# Nanobody variants against a Cytophagales anti-sigma factor antagonist

The target is an anti-sigma factor antagonist from Cytophagales.

Target sequence: MKITQQSTESTLTLSLDGELDASSSVLLDTELSKPEILNNQKVLIDCRQLNYISSAGLGVFISHLQTFQDAGVKLVFFNMQDKVHNVFEILGLDSLMTIVPSEVEAVAV

Starting nanobody (VHH) binder, numbered sequentially: QLQLVESGGGLVQAGGSLRLSCTASGSSDYMGWFRQGPGKEREFVAYIVELRGSTYYADSVKGRFTISRDNAKNTLYLQMNSLKSEDTAVYYCAALVDGDYFEIVWGKGTRVTVSS

This is the structural model for those sequences.
Amino acid sequence: MKITQQSTESTLTLSLDGELDASSSVLLDTELSKPEILNNQKVLIDCRQLNYISSAGLGVFISHLQTFQDAGVKLVFFNMQDKVHNVFEILGLDSLMTIVPSEVEAVAV
Amino acid sequence: QLQLVESGGGLVQAGGSLRLSCTASGSSDYMGWFRQGPGKEREFVAYIVELRGSTYYADSVKGRFTISRDNAKNTLYLQMNSLKSEDTAVYYCAALVDGDYFEIVWGKGTRVTVSS
């Protein structure tokens, strides 16, 4: 899996390309654990090229939700493919996370 | 195939406490509790994930319920305090199993009845 990033003044966008499995989850966890990520007002996760998420990959996102909430940093997912989005819905995580259809909506959060 | 067996349900008075257990035949990176009240759809109660032991709770149980896990025993717990009649439900343990795609494995449930 490849993670690319783009920064604006107060927004960091992480683009996920490939499969989020047990090994690639370490890369994402490392990025989300960086202290400076909390200096943003928003962190956007572009999921357009995220083709698969394992239970370990899901655990990375869940493990960071409280930290971002406590810091007042919005964590927003967008462009999620239906098959990945369905996993979040079945588990009830769509009520705990901010998931929107497009980048325009993600920027407006 | 992963097997989940819940126990610890019963009858308890409002304000009381109960501890549910779920013994798993193997490990999972994601486990949780769900419940289904009379005439209601199954709803989320709490999650725990393997990574750093992070936990999450439905708003209706936050501050009253505590999810925890004993990895050595493959056992998931739900400590339920300050029980209300609204907590009356069948409580289900759930786990994710990775394969060709996700599947959720459910236990058979344990009944909790909270009397006023």

All structures and effects on binding described here are computational predictions, not measurements.

## Around target Val60, Ser63 and Ser55

In this binder, L51N is predicted to reduce binding sharply relative to the parent, the best design so far. Binder Leu51 rests against Val60 on a target helix, whereas the asparagine variant cannot be placed reliably on the target. Losing a nonpolar contact is a plausible cause. The starting design remains the parent.

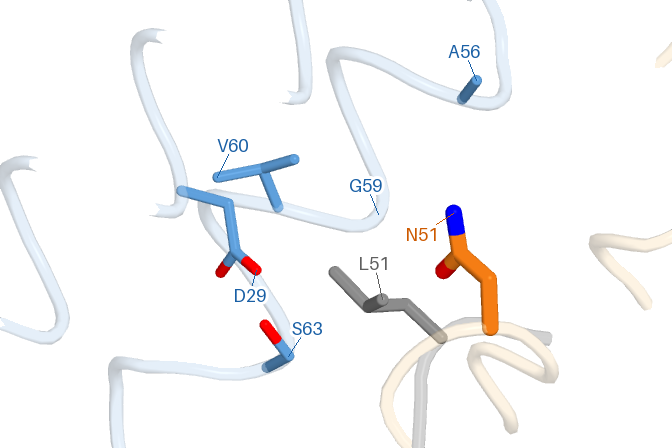
L51N laid onto the parent's pose, with the old side chain gray, the new one orange, and target residues including Gly59, Val60 and Ser63 blue. Throughout, dashed lines are the polar contacts of just the one model drawn; a bond that most other predictions lack is treated as absent in the text.

V49M is expected to lower affinity for the target. Binder Val49 lies against target Gly59 and Ile62, and the variant has no dependable pose. Glycine lets a partner approach a helix closely, so the longer methionine may lack room.

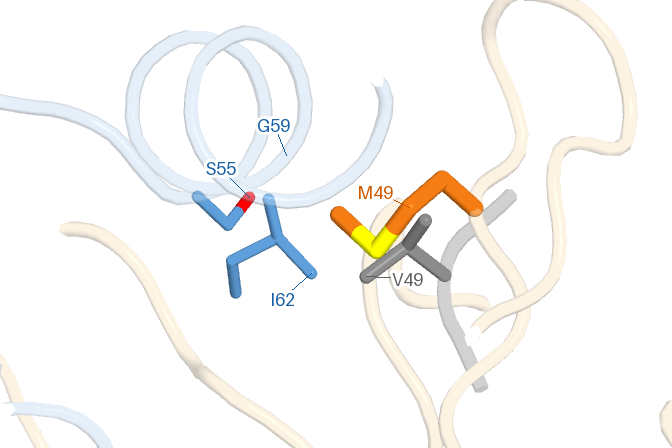
V49M beside target Ser55, Gly59 and Ile62.

What L51Y does in the model is reduce binding. With the variant's placement uncertain, its contacts cannot be read, but a broad ring tipped with a hydroxyl may suit target Val60 less well than leucine does.

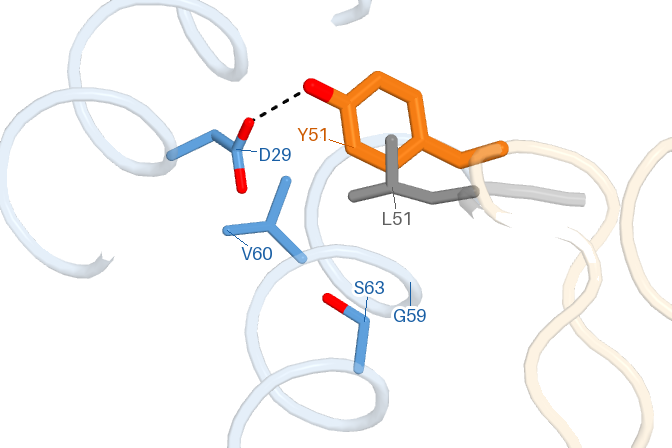
L51Y near target Asp29, Val60 and Ser63.

For S54E, the prediction is much weaker binding than the parent's. Binder Ser54 sits against target Ser63, and the glutamate variant yields no trustworthy complex. Added length, negative charge or both could upset this meeting of two small side chains.

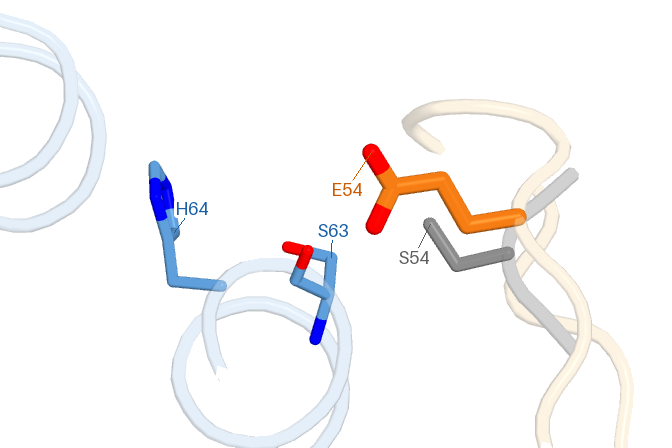
S54E with target Ser63 and His64.

Carrying D29Y, the binder is predicted to bind much like the parent. Binder Asp29 touches target Ser55, and tyrosine reaches target Ala56 as well. Elsewhere, binder Tyr47 gains contact with target Ile62 but loses a hydrogen bond to the target Leu91 backbone, and binder Tyr101 stops packing against target Lys83. These changes may cancel, and the replacement is not kept.

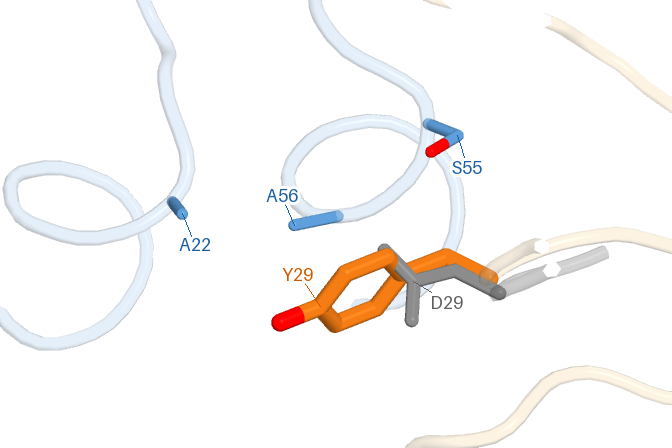
D29Y beside target Ala22, Ser55 and Ala56.

In this binder, S54Y reduces predicted binding. Again no reliable pose emerges when the serine facing target Ser63 is enlarged. Since tyrosine is neutral, bulk may be a problem here even without charge.

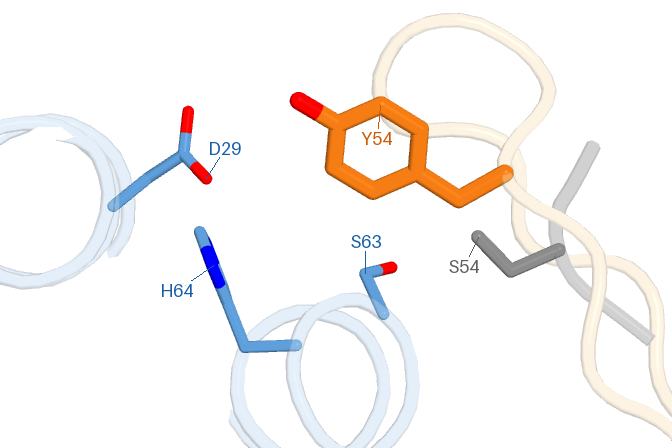
S54Y near target Asp29, Ser63 and His64.

## Between target Leu65 and Asp29

Y56L is expected to raise affinity for the target. Binder Tyr56 contacts target Ile62 and Leu65. Leucine retains both and adds target Leu96, while binder Tyr101 loses its packing against target Lys83. A smaller, aliphatic side chain may fit more easily beside this nonpolar patch. This variant becomes the parent.

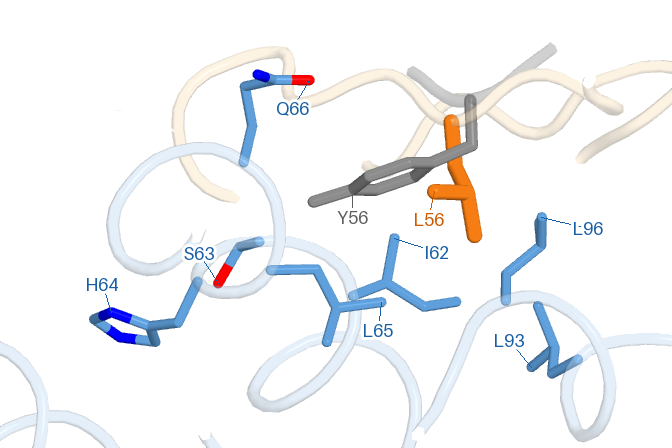
Y56L with target Ile62, Leu65, Leu93 and Leu96.

The computed effect of R52N is to reduce binding. Binder Arg52 forms a salt bridge with target Asp29 and hydrogen bonds with target Ser63 and His64. Asparagine, shorter and neutral, keeps only the Ser63 bond, which probably accounts for much of the loss. Other contacts shift too: binder Leu51 leaves target Val60, and gains such as binder Phe44 meeting target Gly92 and Leu93 do not compensate.

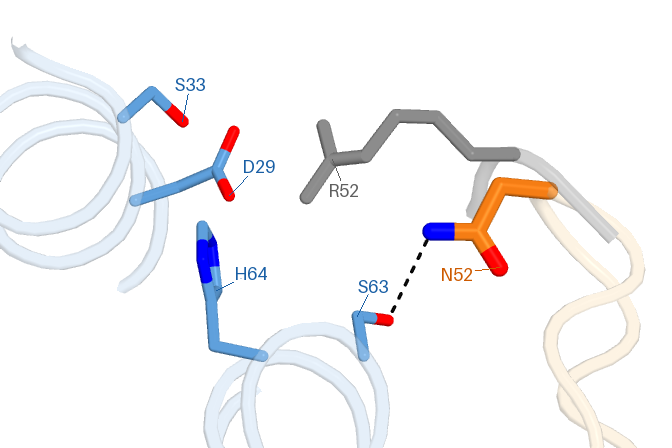
R52N near target Asp29, Ser63 and His64.

For L51I, predicted binding is essentially unchanged. Isoleucine settles against target Gly59 in place of Val60. Aliphatic character and size may therefore matter more than the exact partner on this helix. The parent retains Leu51.

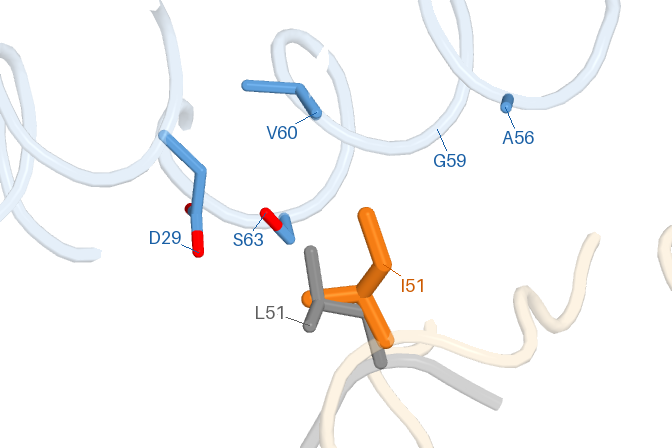
L51I beside target Gly59, Val60 and Ser63.

## The target loop at Ser54 and the neighboring helices

Carrying F102I, the binder is predicted to bind better than the parent. In that parent, binder Phe102 contacts target Leu58 and Val87. Isoleucine keeps Val87 and trades Leu58 for target Ser54 and Ser55, while the backbone of binder Gly99 gains a hydrogen bond to target Tyr52. Removing the ring may let the binder settle closer to the target loop. F102I is carried forward with Y56L.

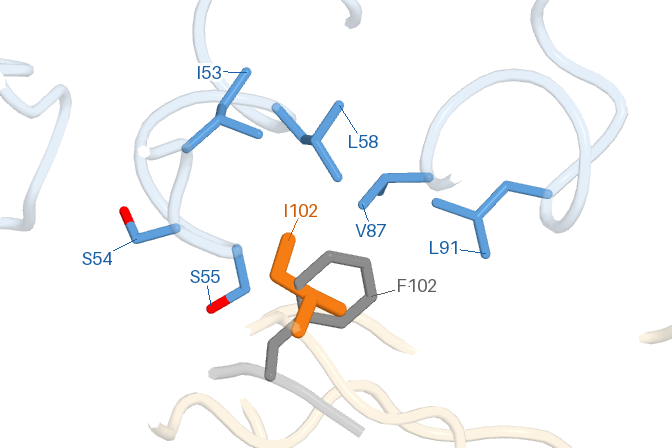
F102I with target Ser54, Ser55, Leu58 and Val87.

In this new parent, L51Y reduces modelled binding. Tyrosine exchanges leucine's contact with target Val60 for packing and a hydrogen bond at target Asp29. Binder Arg52 switches a hydrogen bond from target Ser63 to Ser33, and binder Tyr47 gains target Ile62 but loses Leu91 and Leu93. The new bonds apparently do not repay the lost nonpolar contacts.

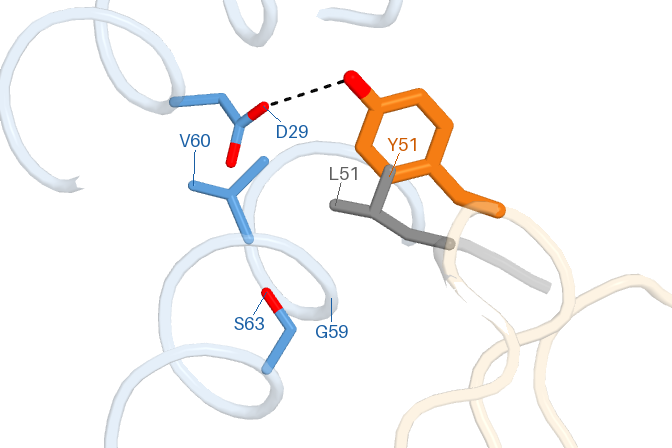
L51Y beside target Asp29, Gly59 and Val60.

L51K is expected to lower affinity. Lysine gives up target Val60 and finds no lasting partner, despite the acidic target Asp29 nearby. Binder Tyr47 shifts its contacts as in the previous variant, and binder Arg52 loses its bond to target Ser63. A flexible, charged side chain seems a poor substitute for leucine here.

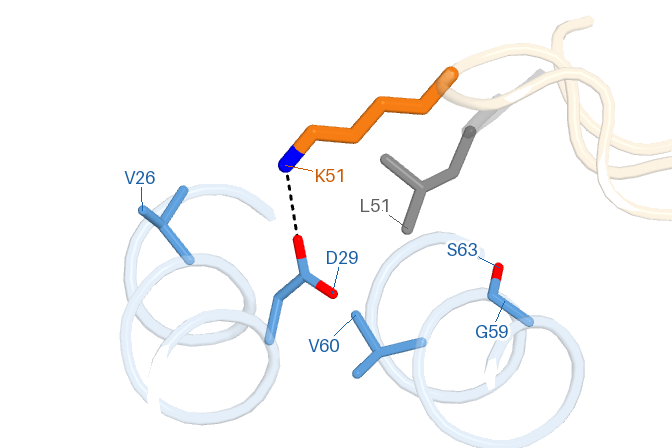
L51K near target Val26, Asp29 and Val60.

What L56G does is boost predicted binding greatly. Binder Leu56 touches target Ile62, Leu65 and Leu96, whereas glycine makes no persistent contact. Elsewhere, binder Asp29 gains packing and a hydrogen bond with target Ser55, and target Leu91 meets binder Tyr30 instead of Tyr47.

The local contacts do not explain the gain. One inference that fits tyrosine, leucine and glycine alike is that less bulk at binder position 56 lets the rest of the interface seat better. The variant, with Gly56 and Ile102, becomes the parent.

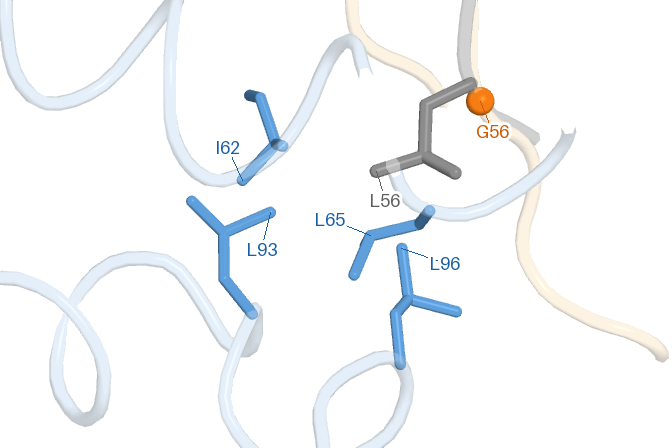
L56G with target Ile62, Leu65, Leu93 and Leu96.

## The patches at target Ser63 and Ser55

For L51Y in this background, the prediction is weaker binding. Tyrosine preserves the contact with target Val60, adds target Asp29 and Ser63, and hydrogen bonds to that aspartate. However, binder Gly99 loses its bond to target Tyr52. Accommodating the ring may disturb the fit elsewhere, outweighing the local additions.

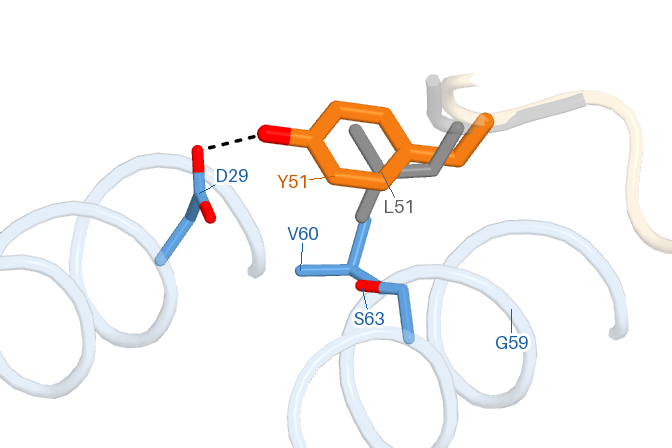
L51Y with target Asp29, Val60 and Ser63.

Carrying R52K, the binder is expected to bind worse than the parent. Lysine maintains the salt bridge to target Asp29 but loses the hydrogen bonds to target Ser63 and His64. Charge alone seems insufficient, probably because arginine's broad guanidinium group can engage several partners at once.

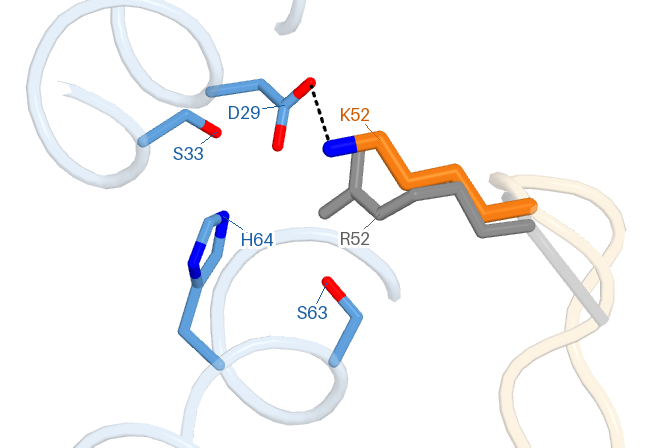
R52K beside target Asp29, Ser63 and His64.

In this binder, I102L does not appreciably alter predicted binding. Leucine touches target Ser54, Ser55 and Val87, as isoleucine does, and adds target Ile53. The site appears to accept either isomer, and Ile102 stays.

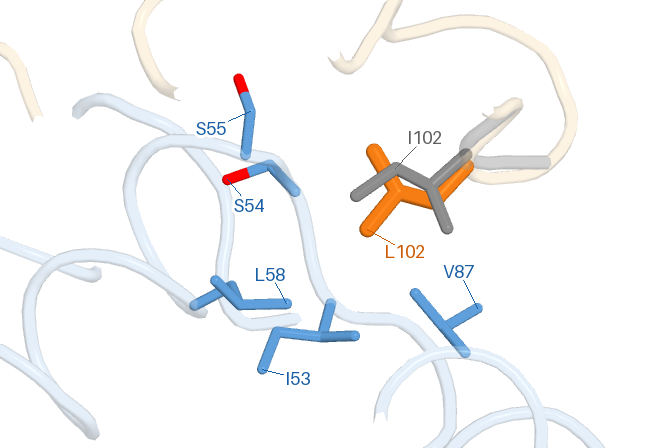
I102L near target Ile53, Ser54, Ser55 and Val87.

S54T is expected to leave affinity about where it is. Threonine lies against target Ser63 just as serine does. Taken with glutamate and tyrosine, this suggests room for an extra methyl group but not for a large side chain. The parent keeps serine.

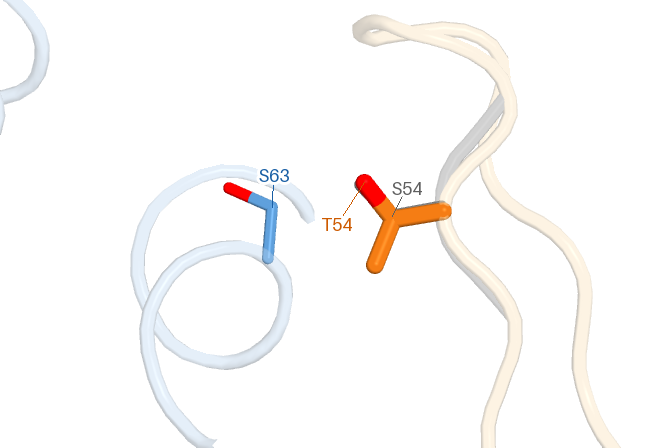
S54T beside target Ser63.

The modelled effect of L96G is to reduce binding. Binder Leu96 spans target Ser55, Leu58 and Leu91, while glycine only grazes Ser55. Binder Asp29 also loses its hydrogen bond to target Ser55, and binder Ile102 and Ile104 part from target Ser54 and Ile90, respectively. The leucine probably fills a nonpolar space and supports the surrounding contacts, and it is retained.

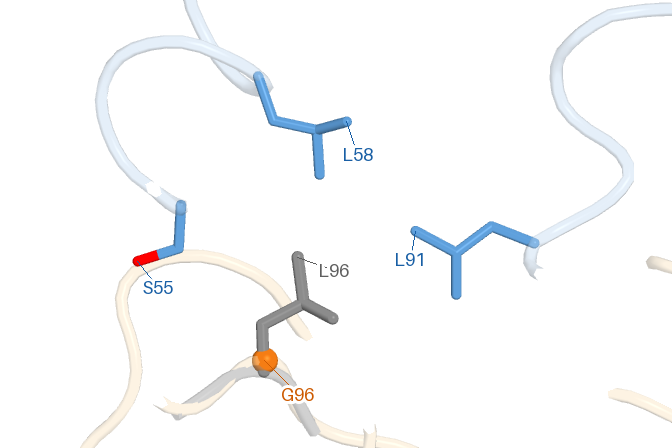
L96G with target Ser55, Leu58 and Leu91.

## The whole interface

The best design overall is Y56G/F102I, predicted to bind far better than the start and modelled with a confident interface.

Final sequence: QLQLVESGGGLVQAGGSLRLSCTASGSSDYMGWFRQGPGKEREFVAYIVELRGSTGYADSVKGRFTISRDNAKNTLYLQMNSLKSEDTAVYYCAALVDGDYIEIVWGKGTRVTVSS

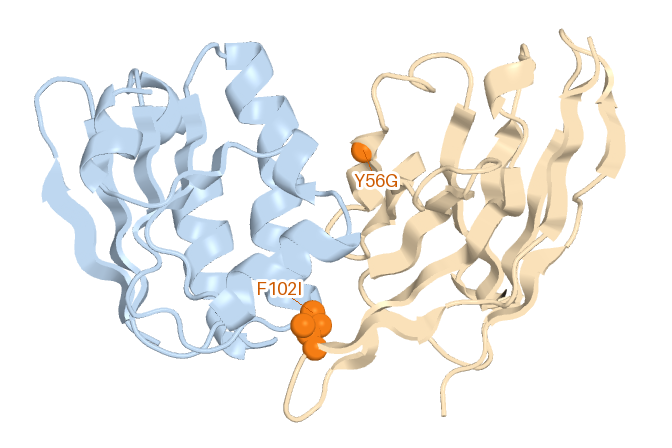
The final complex, with the target pale blue, the binder pale orange and the replacements Y56G/F102I as orange spheres.

The predictions favor a binder that covers the target's nonpolar helical surface with well-sized aliphatic side chains. These are valine at binder position 49 against target Gly59 and Ile62, leucine or isoleucine at 51 by target Val60 or Gly59, leucine at 96 against target Leu58 and Leu91, and isoleucine or leucine at 102 against target Val87. Binder Tyr30, Phe34, Phe44, Tyr47 and Ile104 extend this coverage, although no variant tests them.

Among polar contacts, the predictions favor arginine at binder position 52, linking target Asp29, Ser63 and His64, and a small serine or threonine at 54. Binder Asp29 and Asp98 hydrogen bond to target Ser55, and the binder Gly99 backbone to target Tyr52. At binder position 56, glycine fares best of the residues tried, despite making no sustained contact.

The choices predicted to weaken the binder are methionine at 49, asparagine, lysine or tyrosine at 51, asparagine or lysine at 52, glutamate or tyrosine at 54, bulk at 56, glycine at 96 and phenylalanine at 102. Extra contacts at a single position are a poor guide unless the rest of the interface keeps its fit.